Scientist: One lysine stands out on this target, Immunity protein 53 from Bacteroidota. It sits in a loop, with acidic residues and an exposed tryptophan nearby. The binder is an antibody Fv, and each chain is numbered straight through from its first residue.
Target: MEILDWIQNWFKDNCDGDWEQGEGIQITTLENPGWEIEIDISNTSIANITIDGILNEKSKKDWYGVKIENQRFTASGDAGKLKFLLELFREMIEKIEN
Starting heavy and light chains: VH: QVQLVQSGAELKKPGASVKLSCKASGYTFKYSYVSWVKQATGQGLEWIGEIVPAWDRTYYNEKFKGRATLTADKSTSTAYMELRSLRSEDSAVYFCARADDNGRLLIWGTGTTVTVSS VL: DIQMTQSPSSLSASVGDRVTITCKASDHLDNGVAWYQQKPGQAPRLLISGTSRLETGVPSRFSGSGTGKDYTLTISSLQPEDFATYYCQQSEDDTTTFGGGTKVEIK

The two are predicted to dock like this:
């Protein structure tokens, strides 16, 4: 399944009348430049997981970071990483849920 | 207004340490590079290193690795540069600057003068 | 690290003169160069980025060119406010180096 279809379906499946009125999914650009995604994971199997920040950095133009804390998935990366960051979230969700 | 306000002048003896501050305002501090540049009196510009507060990403000029430490406090939007084991050659003006990932130094602070004398 | 050799180290010129400052890199630059102006007692000011892109508020008499290892800053008609020191900069491989500077003085 293409990642845009997957994240759209995941969002739809997580809507329960309350969760989507909070912070939901936030995708923003960074002025570095880059991307950041933040996802409220309070309704997920990974809600109680804490991941200290993990940084993978090959250069100023090839990097990404990920953390889970306070029931939020946060991932950031260089300007070419949007799809990759979403795939990273998908992998974490699917790894635990099956 | 984008501003970088630097701490005041420092007078130090050889062997001491100094910690300089650079307070940012008018833009998102967490996601921007803060670069540090040394200029000794009558000399050119020498890049020390830079930090992105998000994820604590740091880059150093090899000449300063081991003596310089770059840190940032996101809650106060303040970057710091600590220089240890000071020598007379460290007497200089130290600038902070907002930078991008291409190393362009877009907005500069006014500089902090450090004098190291016996 | 890539070294930047800037020339001349100083020059004297009159108002209205065309001034040319060069930088040679020790290796090819993919990101081009930036140019800075610094007046006495002041912080440097970014003039040009990406070799030729004039920053906002910089007079059009300033221009930059170059490719590979050889880069030039040109002031087409020198004005009294242009007496300053100029620096080139490269930022390849996550590091930054500056040229040694060119002091432009009134003749």
């Amino acid at each position: 399944m293409e990642i845009l279809d997957w994240i759209q379906n995941w969002f739809k499946d997580n809507c329960d009348g309350d969760w989507e009125q909070g912070e939901g999914i936030q995708i923003t650009t960074l002025e570095n430049p880059g991307w950041e995604i933040e996802i409220d994971i309070s309704n997920t199997s990974i809600a109680n997981i804490t991941i200290d920040g993990i940084l993978n950095e090959k250069s100023k133009k090839d990097w990404y970071g990920v953390k889970i804390e306070n029931q939020r998935f946060t991932a950031s990366g260089d300007a070419g990483k949007l799809k990759f960051l979403l795939e990273l979230f998908r992998e974490m969700i699917e790894k635990i849920e099956n | 207004q984008v501003q970088l306000v630097q701490s005041g002048a420092e007078l130090k003896k050889p062997g001491a340490s100094v910690k300089l501050s650079c307070k940012a305002s008018g833009y998102t501090f967490k996601y921007s590079y803060v670069s540090w540049v040394k200029q000794a009196t009558g000399q050119g510009l020498e890049w020390i290193g830079e930090i992105v507060p998000a994820w604590d990403r740091t880059y150093y000029n090899e000449k300063f690795k081991g003596r310089a430490t770059l840190t940032a406090d996101k809650s106060t939007s303040t970057a710091y540069m600590e220089l240890r084991s000071l020598r007379s050659e460290d007497s200089a003006v130290y600038f902070c600057a907002r930078a991008d990932d291409n190393g362009r130094l877009l907005i500069w602070g006014t500089g902090t003068t450090v004098t190291v004398s016996s | 690290d890539i070294q930047m050799t800037q020339s001349p180290s100083s020059l004297s010129a009159s108002v209205g003169d065309r001034v040319t400052i060069t930088c040679k890199a020790s290796d090819h630059l993919d990101n081009g160069v930036a140019w800075y102006q610094q007046k006495p007692g002041q912080a440097p000011r970014l003039l040009i980025s990406g070799t030729s892109r004039l920053e906002t508020g910089v007079p059009s008499r300033f221009s930059g060119s170059g490719t590979g290892k050889d880069y030039t800053l040109t002031i087409s008609s020198l004005q009294p406010e242009d007496f300053a020191t100029y620096y080139c900069q490269q930022s390849e491989d996550d590091t930054t180096t500056f040229g040694g500077g060119t002091k432009v003085e009134i003749k």
What holds the two together at the outset?

Colleague: That lysine is K60. Heavy Y33, E50 and Y59 and light D94 all touch it, E50 through a salt bridge. Heavy W55 lies across a strand surface that includes L55, V66 and S76, while heavy R57 pairs with target E57. Heavy R98 pairs with target E31. The structures and every effect on binding here are computed, not measured, so whether any design really binds is unknown. The starting design is the first reference.

Scientist: Take heavy Y59N/N102S. Y59, in CDR-H2, hydrogen-bonds to target E57 and packs on E57 and K60. N102, in CDR-H3, hydrogen-bonds to K61. How does the mutant fare?

Colleague: It ranks worse, so the reference stays. Neither new side chain is placed with confidence. Asparagine lacks the tyrosine's aromatic ring, which may matter beside K60, but the two mutations can't be separated.

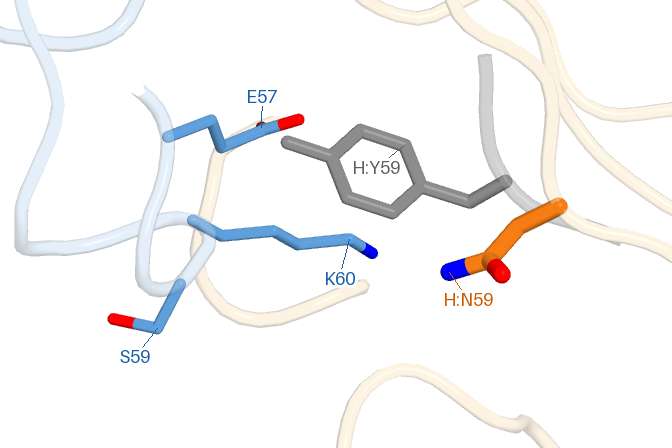
Heavy Y59N with target residues E57, S59 and K60; the old side chain is gray, the new one orange and the target's residues blue. These views use one predicted model apiece and draw its polar contacts as dashes; only those that persist from model to model count as bonds in the text.

Scientist: Next, heavy W55L/D101L. W55, in CDR-H2, covers G53, L55, G65, V66, K67 and S76. D101, in CDR-H3, packs on P33 and shares a backbone-to-backbone hydrogen bond with N32.

Colleague: This mutant comes out far behind in the prediction, and the reference is unchanged. The model can't settle where either leucine goes. Leucine is much smaller than tryptophan and probably covers less of the strand surface, though D101L may share the blame.

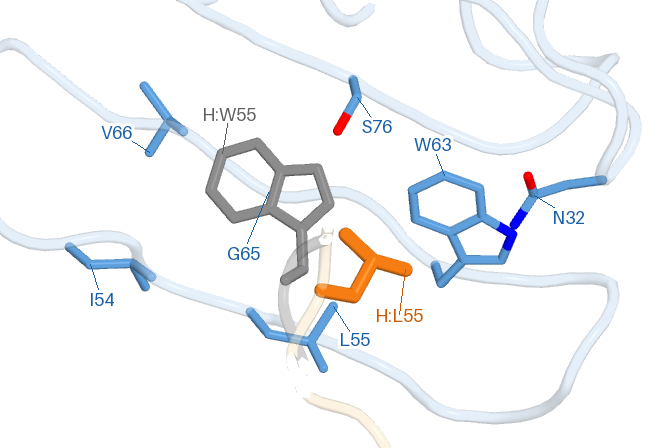
Heavy W55L with target residues N32, I54, L55, W63, G65, V66 and S76.

Scientist: What about heavy D101I alone, replacing that same aspartate next to P33 and N32?

Colleague: It ranks better and becomes the reference. I101 packs on P33, K60 and K61, and W55 now reaches W63 as well. The hydrogen bonds from residue 101 to N32 and from N102 to K61 both disappear. A likely reason is that isoleucine offers more greasy surface to the proline and the lysines' carbon chains.

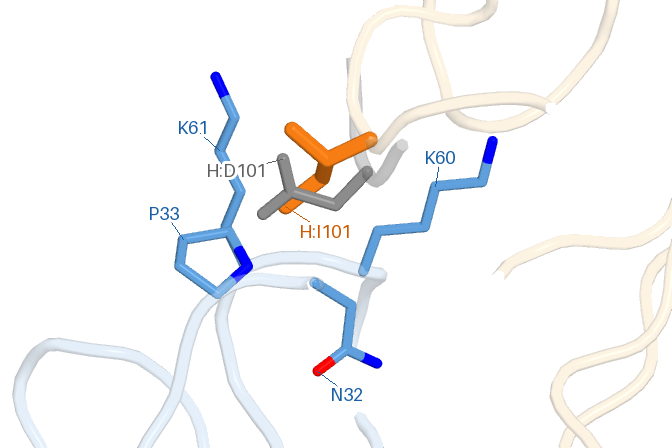
Heavy D101I with target residues N32, P33, K60 and K61.

Scientist: Now heavy Y59F/N102R. Y59 still bonds to target E57 and packs on E57 and K60; N102 now only grazes K61.

Colleague: The prediction puts it level with the reference, so neither mutation is kept. F59 holds the packing on E57 and K60 without the hydrogen bond, and R102 finds no lasting partner. Heavy R57 gains a hydrogen bond to the backbone of K60. Perhaps the ring counts for more than the hydroxyl at 59, but R102 could be masking an effect.

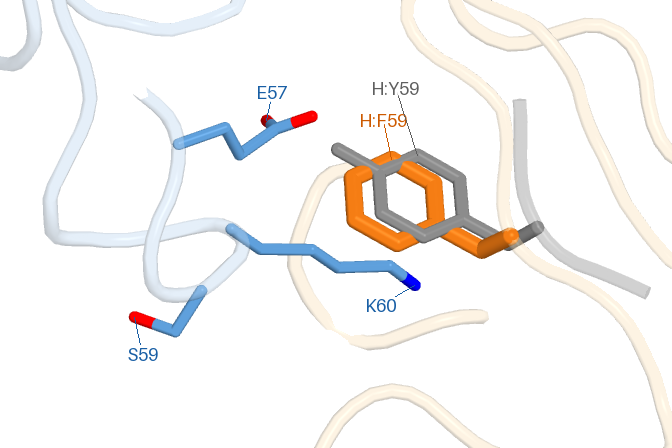
Heavy Y59F with target residues E57, S59 and K60.

Scientist: Heavy I101L is a subtle one: same size, different branching. I101 packs on P33, K60 and K61.

Colleague: It ranks worse, and I101 stays. L101 packs on the same three residues, so the contacts don't explain the drop.

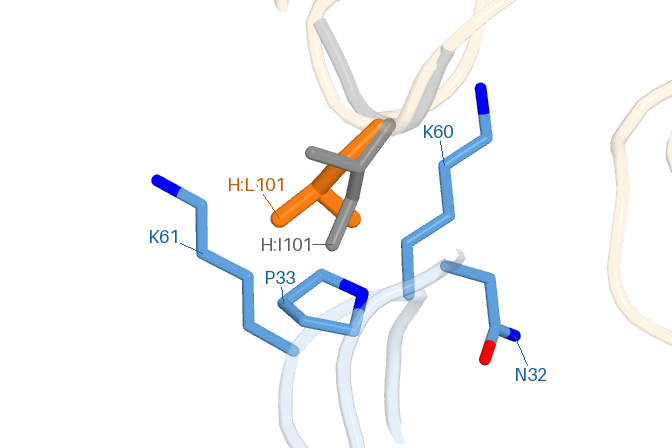
Heavy I101L with target residues N32, P33, K60 and K61.

Scientist: Then heavy T28E/Y31I, both in CDR-H1. T28 makes only slight contact with target E31. Y31 packs on L30, N32 and E36 and hydrogen-bonds to E36 and S76.

Colleague: That one falls behind the reference, which stands. E28 still only skims E31. I31 packs on L30 and E31, and its backbone bonds to N32, but the side chain's hydrogen bonds are gone. Putting a negative charge near E31 may also hurt; the pair doesn't show which change matters.

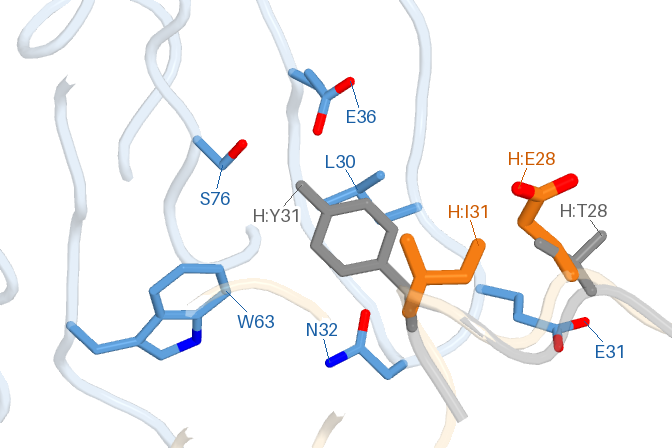
Heavy Y31I and T28E with target residues L30, E31, N32, E36, W63 and S76.

Scientist: And heavy T28R/Y33F? T28 is the one lightly touching target E31, and Y33 packs on N32 and K60.

Colleague: The mutant comes out ahead, and both mutations carry forward. R28 packs on E31 and forms a salt bridge with it, while F33 keeps the tyrosine's packing. R57 again bonds to the K60 backbone. Heavy S32 and R98 let go of E31. Opposite charges meeting at 28 is a plausible reason, but Y33F came along too.

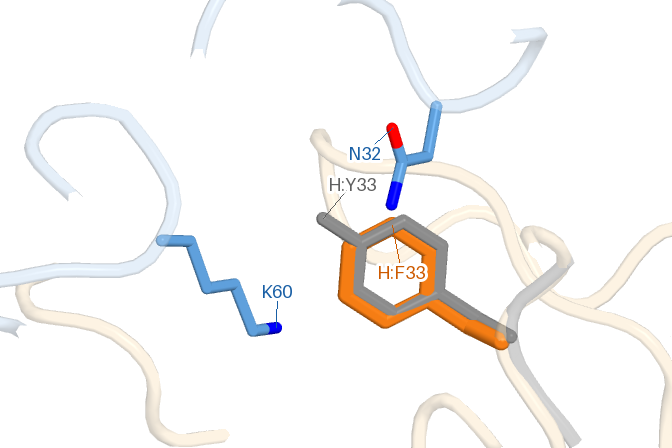
Heavy Y33F with target residues N32 and K60.

Scientist: Try heavy R57K. R57 packs on L55, E57 and W63, has a salt bridge with E57 and bonds to the backbone of K60. Lysine keeps the positive charge.

Colleague: Yet it ranks far worse, and R57 remains. No reliable position emerges for K57. Charge alone seems not to be enough here; arginine's larger, more polar head group probably matters.

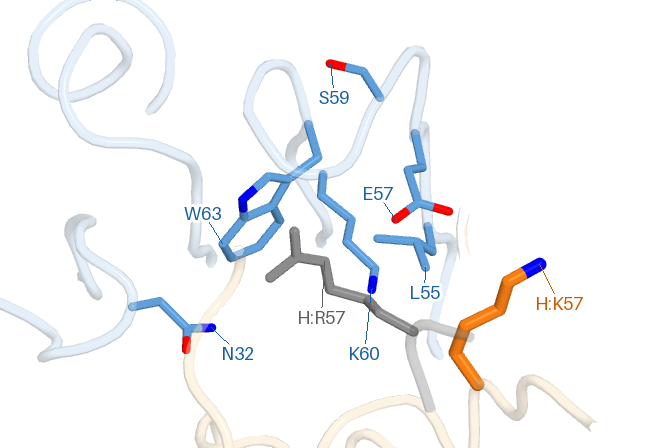
Heavy R57K with target residues N32, L55, E57, S59, K60 and W63.

Scientist: Heavy Y31N/Y59F brings back the phenylalanine at 59. Y31 packs on L30, N32 and E36 and bonds to E36 and S76; Y59 bonds to E57 and packs on E57 and K60.

Colleague: Here the prediction improves, making this mutant the new reference. N31 keeps just a backbone hydrogen bond to N32, F59 retains its packing, and I101 now packs on N32 too. So contacts were lost overall, and they don't explain the gain or say which mutation brings it.

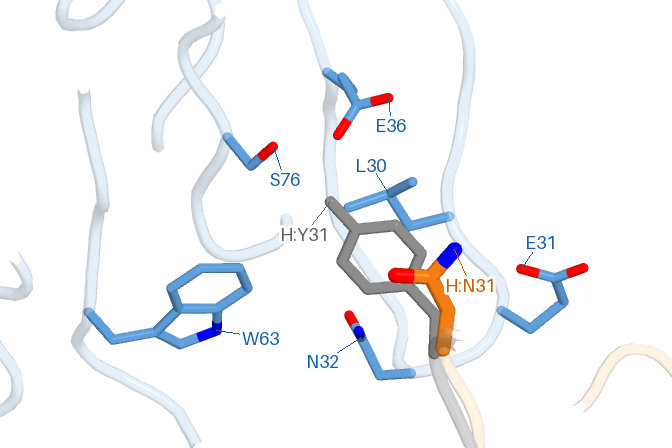
Heavy Y31N with target residues L30, E31, N32 and E36, W63 and S76.

Scientist: Does reversing one of those help? Heavy N31Y pairs with light D94T. N31 has its backbone bond to N32. D94, in CDR-L3, packs on S59 and K60 and bonds to the backbone of K60.

Colleague: It ranks worse, so N31 and D94 stay. Y31 regains packing on L30 and E36 and a hydrogen bond to E36, but T94 only packs on K60. Heavy E50 also stops packing on K60. Losing the aspartate's charge near the lysine may cost something, though N31Y is equally suspect.

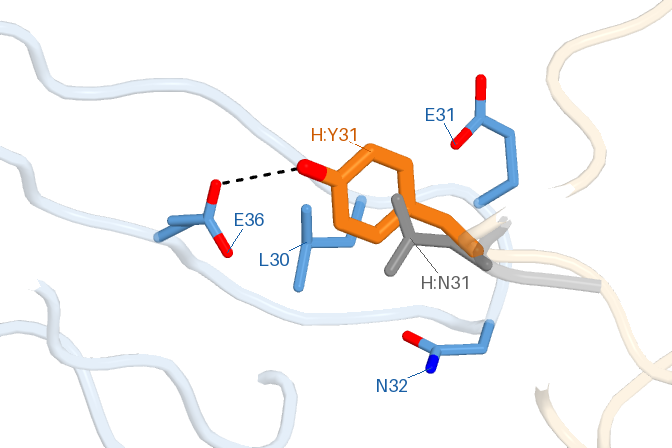
Heavy N31Y with target residues L30, E31, N32 and E36.

Scientist: Heavy E50G is a clean test. E50, in CDR-H2, packs on K60 and forms a salt bridge with it.

Colleague: Without it, the mutant comes out behind, and E50 is kept. G50 has no lasting contact with the target, and I101 loses its packing on N32. The simplest reading is that K60 has lost a partner of opposite charge.

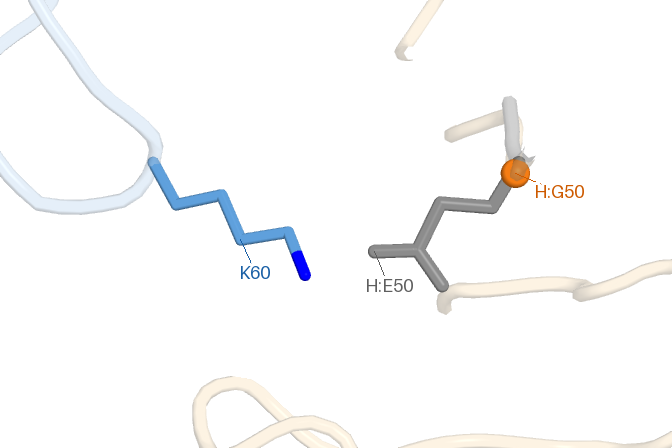
Heavy E50G with target residue K60.

Scientist: Heavy V52Y/light D94E, then. V52, also in CDR-H2, brushes N32. D94 packs on S59 and K60 and bonds to the K60 backbone.

Colleague: This ranks far worse, and the reference holds. E94 reproduces the aspartate's contacts, and Y52 packs on N32 and W63. However, N31 loses its bond to N32 and E50 its packing on K60. Y52's bulk may be disturbing its neighbours, but D94E isn't cleared.

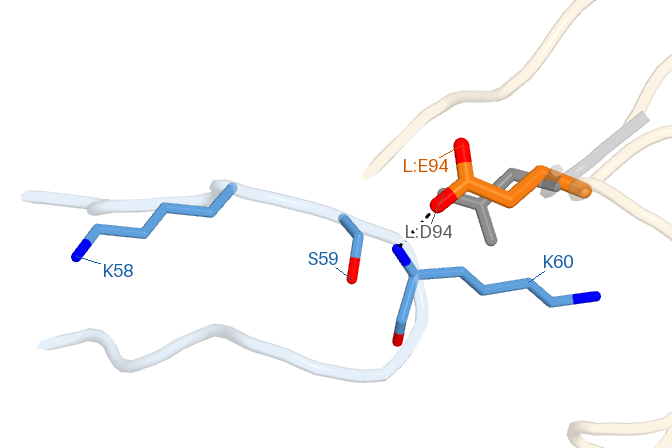
Light D94E with target residues K58, S59 and K60.

Scientist: What of heavy F33I/F59Y? F33 packs on N32 and K60, F59 on E57 and K60.

Colleague: Far behind the reference, so both phenylalanines stay. Y59 recovers the hydrogen bond to E57, but I33 touches only N32. R28 loses E31, and E50 no longer packs on K60. Heavy K30 does gain a salt bridge with E36. Losing the aromatic ring at 33 is a likely factor, without proof from this pair.

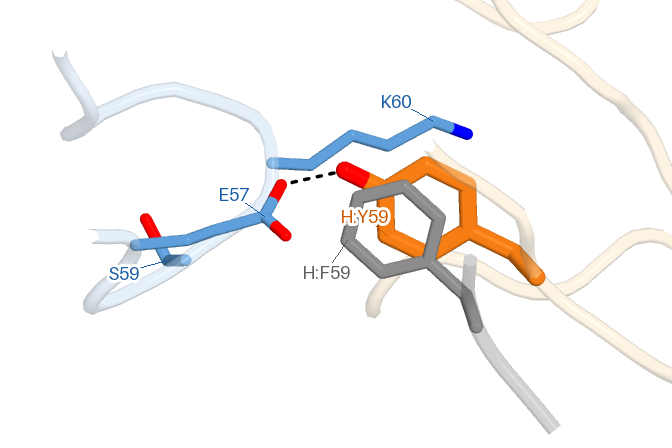
Heavy F59Y with target residues E57, S59 and K60.

Scientist: Heavy W55A/R57M touches two neighbours. W55 packs on W63, G65, V66, K67 and S76 and bonds to S76. R57 packs on L55, E57 and W63, pairs with E57 and bonds to the K60 backbone.

Colleague: The prediction drops steeply, and neither is adopted. Both new side chains are left without a trustworthy position. Alanine gives up the ring's bulk and methionine the positive charge, so either could contribute.

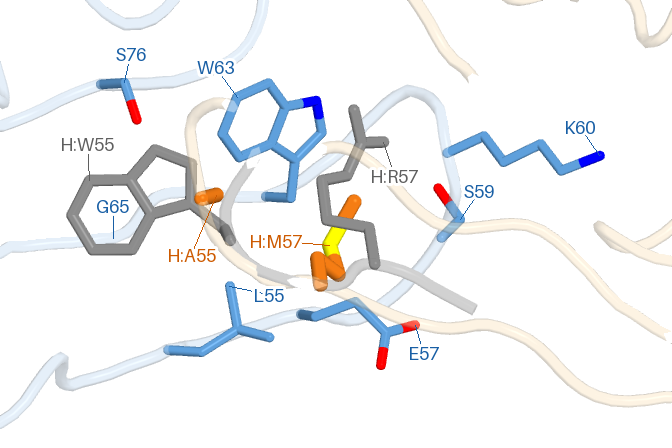
Heavy W55A and R57M with target residues L55, E57, S59, K60, W63, G65 and S76.

Scientist: Heavy I101Y/light D94L? I101 packs on N32, P33, K60 and K61; D94 packs on S59 and K60 and bonds to the K60 backbone.

Colleague: It ranks far worse, leaving the reference alone. Y101 reaches only P33 and K61, L94 hardly meets K60, and E50 loses its packing there. Leucine can't offer K60 a negative charge, which may be part of it.

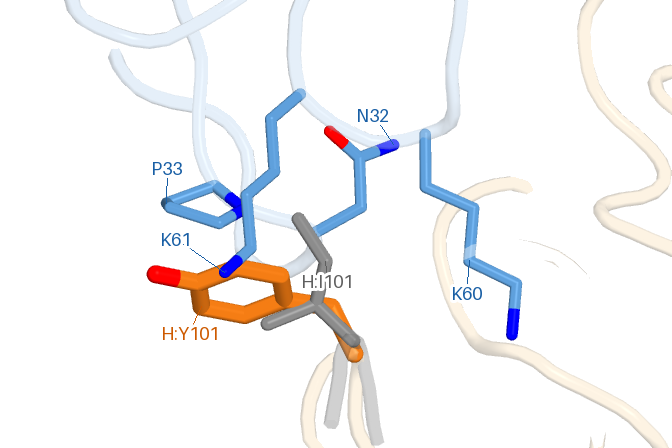
Heavy I101Y with target residues N32, P33, K60 and K61.

Scientist: And heavy F33Y/W55V? F33 packs on N32 and K60; W55 packs on W63, G65, V66, K67 and S76 and bonds to S76.

Colleague: Again far behind, so neither is kept. The model is unsure of both new side chains. Valine's small size is the likelier problem, since tyrosine at 33 was tolerated in earlier references, but that is an inference.

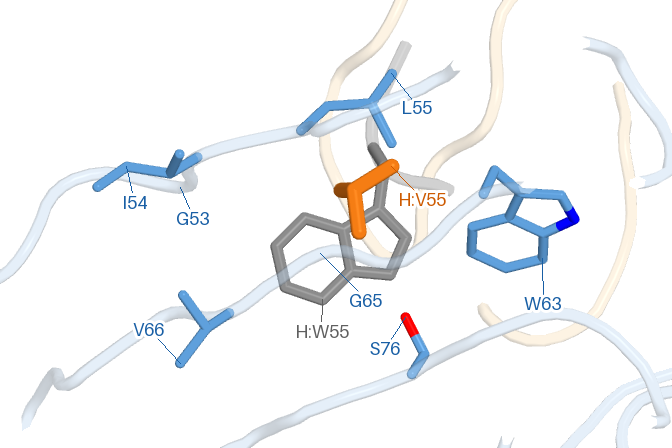
Heavy W55V with target residues G53, I54, L55, W63, G65, V66 and S76.

Scientist: Which design ends up on top?

Colleague: The reference set by Y31N/Y59F. It carries heavy T28R, Y31N, Y33F, Y59F and D101I, and ranks far better than the start in the prediction.
Final heavy and light chains: VH: QVQLVQSGAELKKPGASVKLSCKASGYRFKNSFVSWVKQATGQGLEWIGEIVPAWDRTFYNEKFKGRATLTADKSTSTAYMELRSLRSEDSAVYFCARADINGRLLIWGTGTTVTVSS VL: DIQMTQSPSSLSASVGDRVTITCKASDHLDNGVAWYQQKPGQAPRLLISGTSRLETGVPSRFSGSGTGKDYTLTISSLQPEDFATYYCQQSEDDTTTFGGGTKVEIK

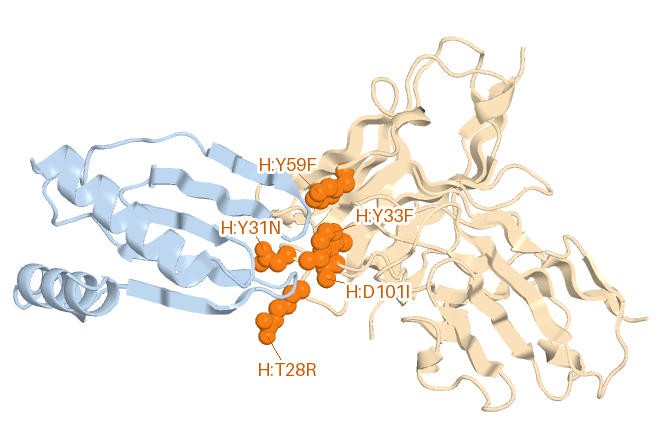
The whole final complex, with the target pale blue, the binder pale orange and the side chains that differ from the start shown as orange spheres.

Scientist: So what does this target want from a binder?

Colleague: The predictions favor opposite charges at defined points. Heavy E50 suits K60, and removing it alone hurts. Heavy R57 suits target E57, and even lysine fails there on its own. R28 facing E31 looks helpful, though it arrived with Y33F. Light D94 is best kept: threonine, glutamate and leucine all sat in losing mutants, each with a second mutation.

The greasy contacts need the right shape. Heavy I101 suits P33 and the lysines; aspartate and leucine are each worse in single swaps. W55 belongs on the strand surface around W63 and V66; leucine, alanine and valine all accompany large drops, never alone. Keep an aromatic residue at 33 and 59, where phenylalanine serves well and the hydroxyl appears dispensable. At 31, asparagine is in the best design, but no single swap tests it.

Avoid shrinking W55, swapping out R57 or stripping the negative charge facing K60. Be wary of bulk at 52, and don't judge a mutation by its number of contacts: some losing mutants keep or even gain them.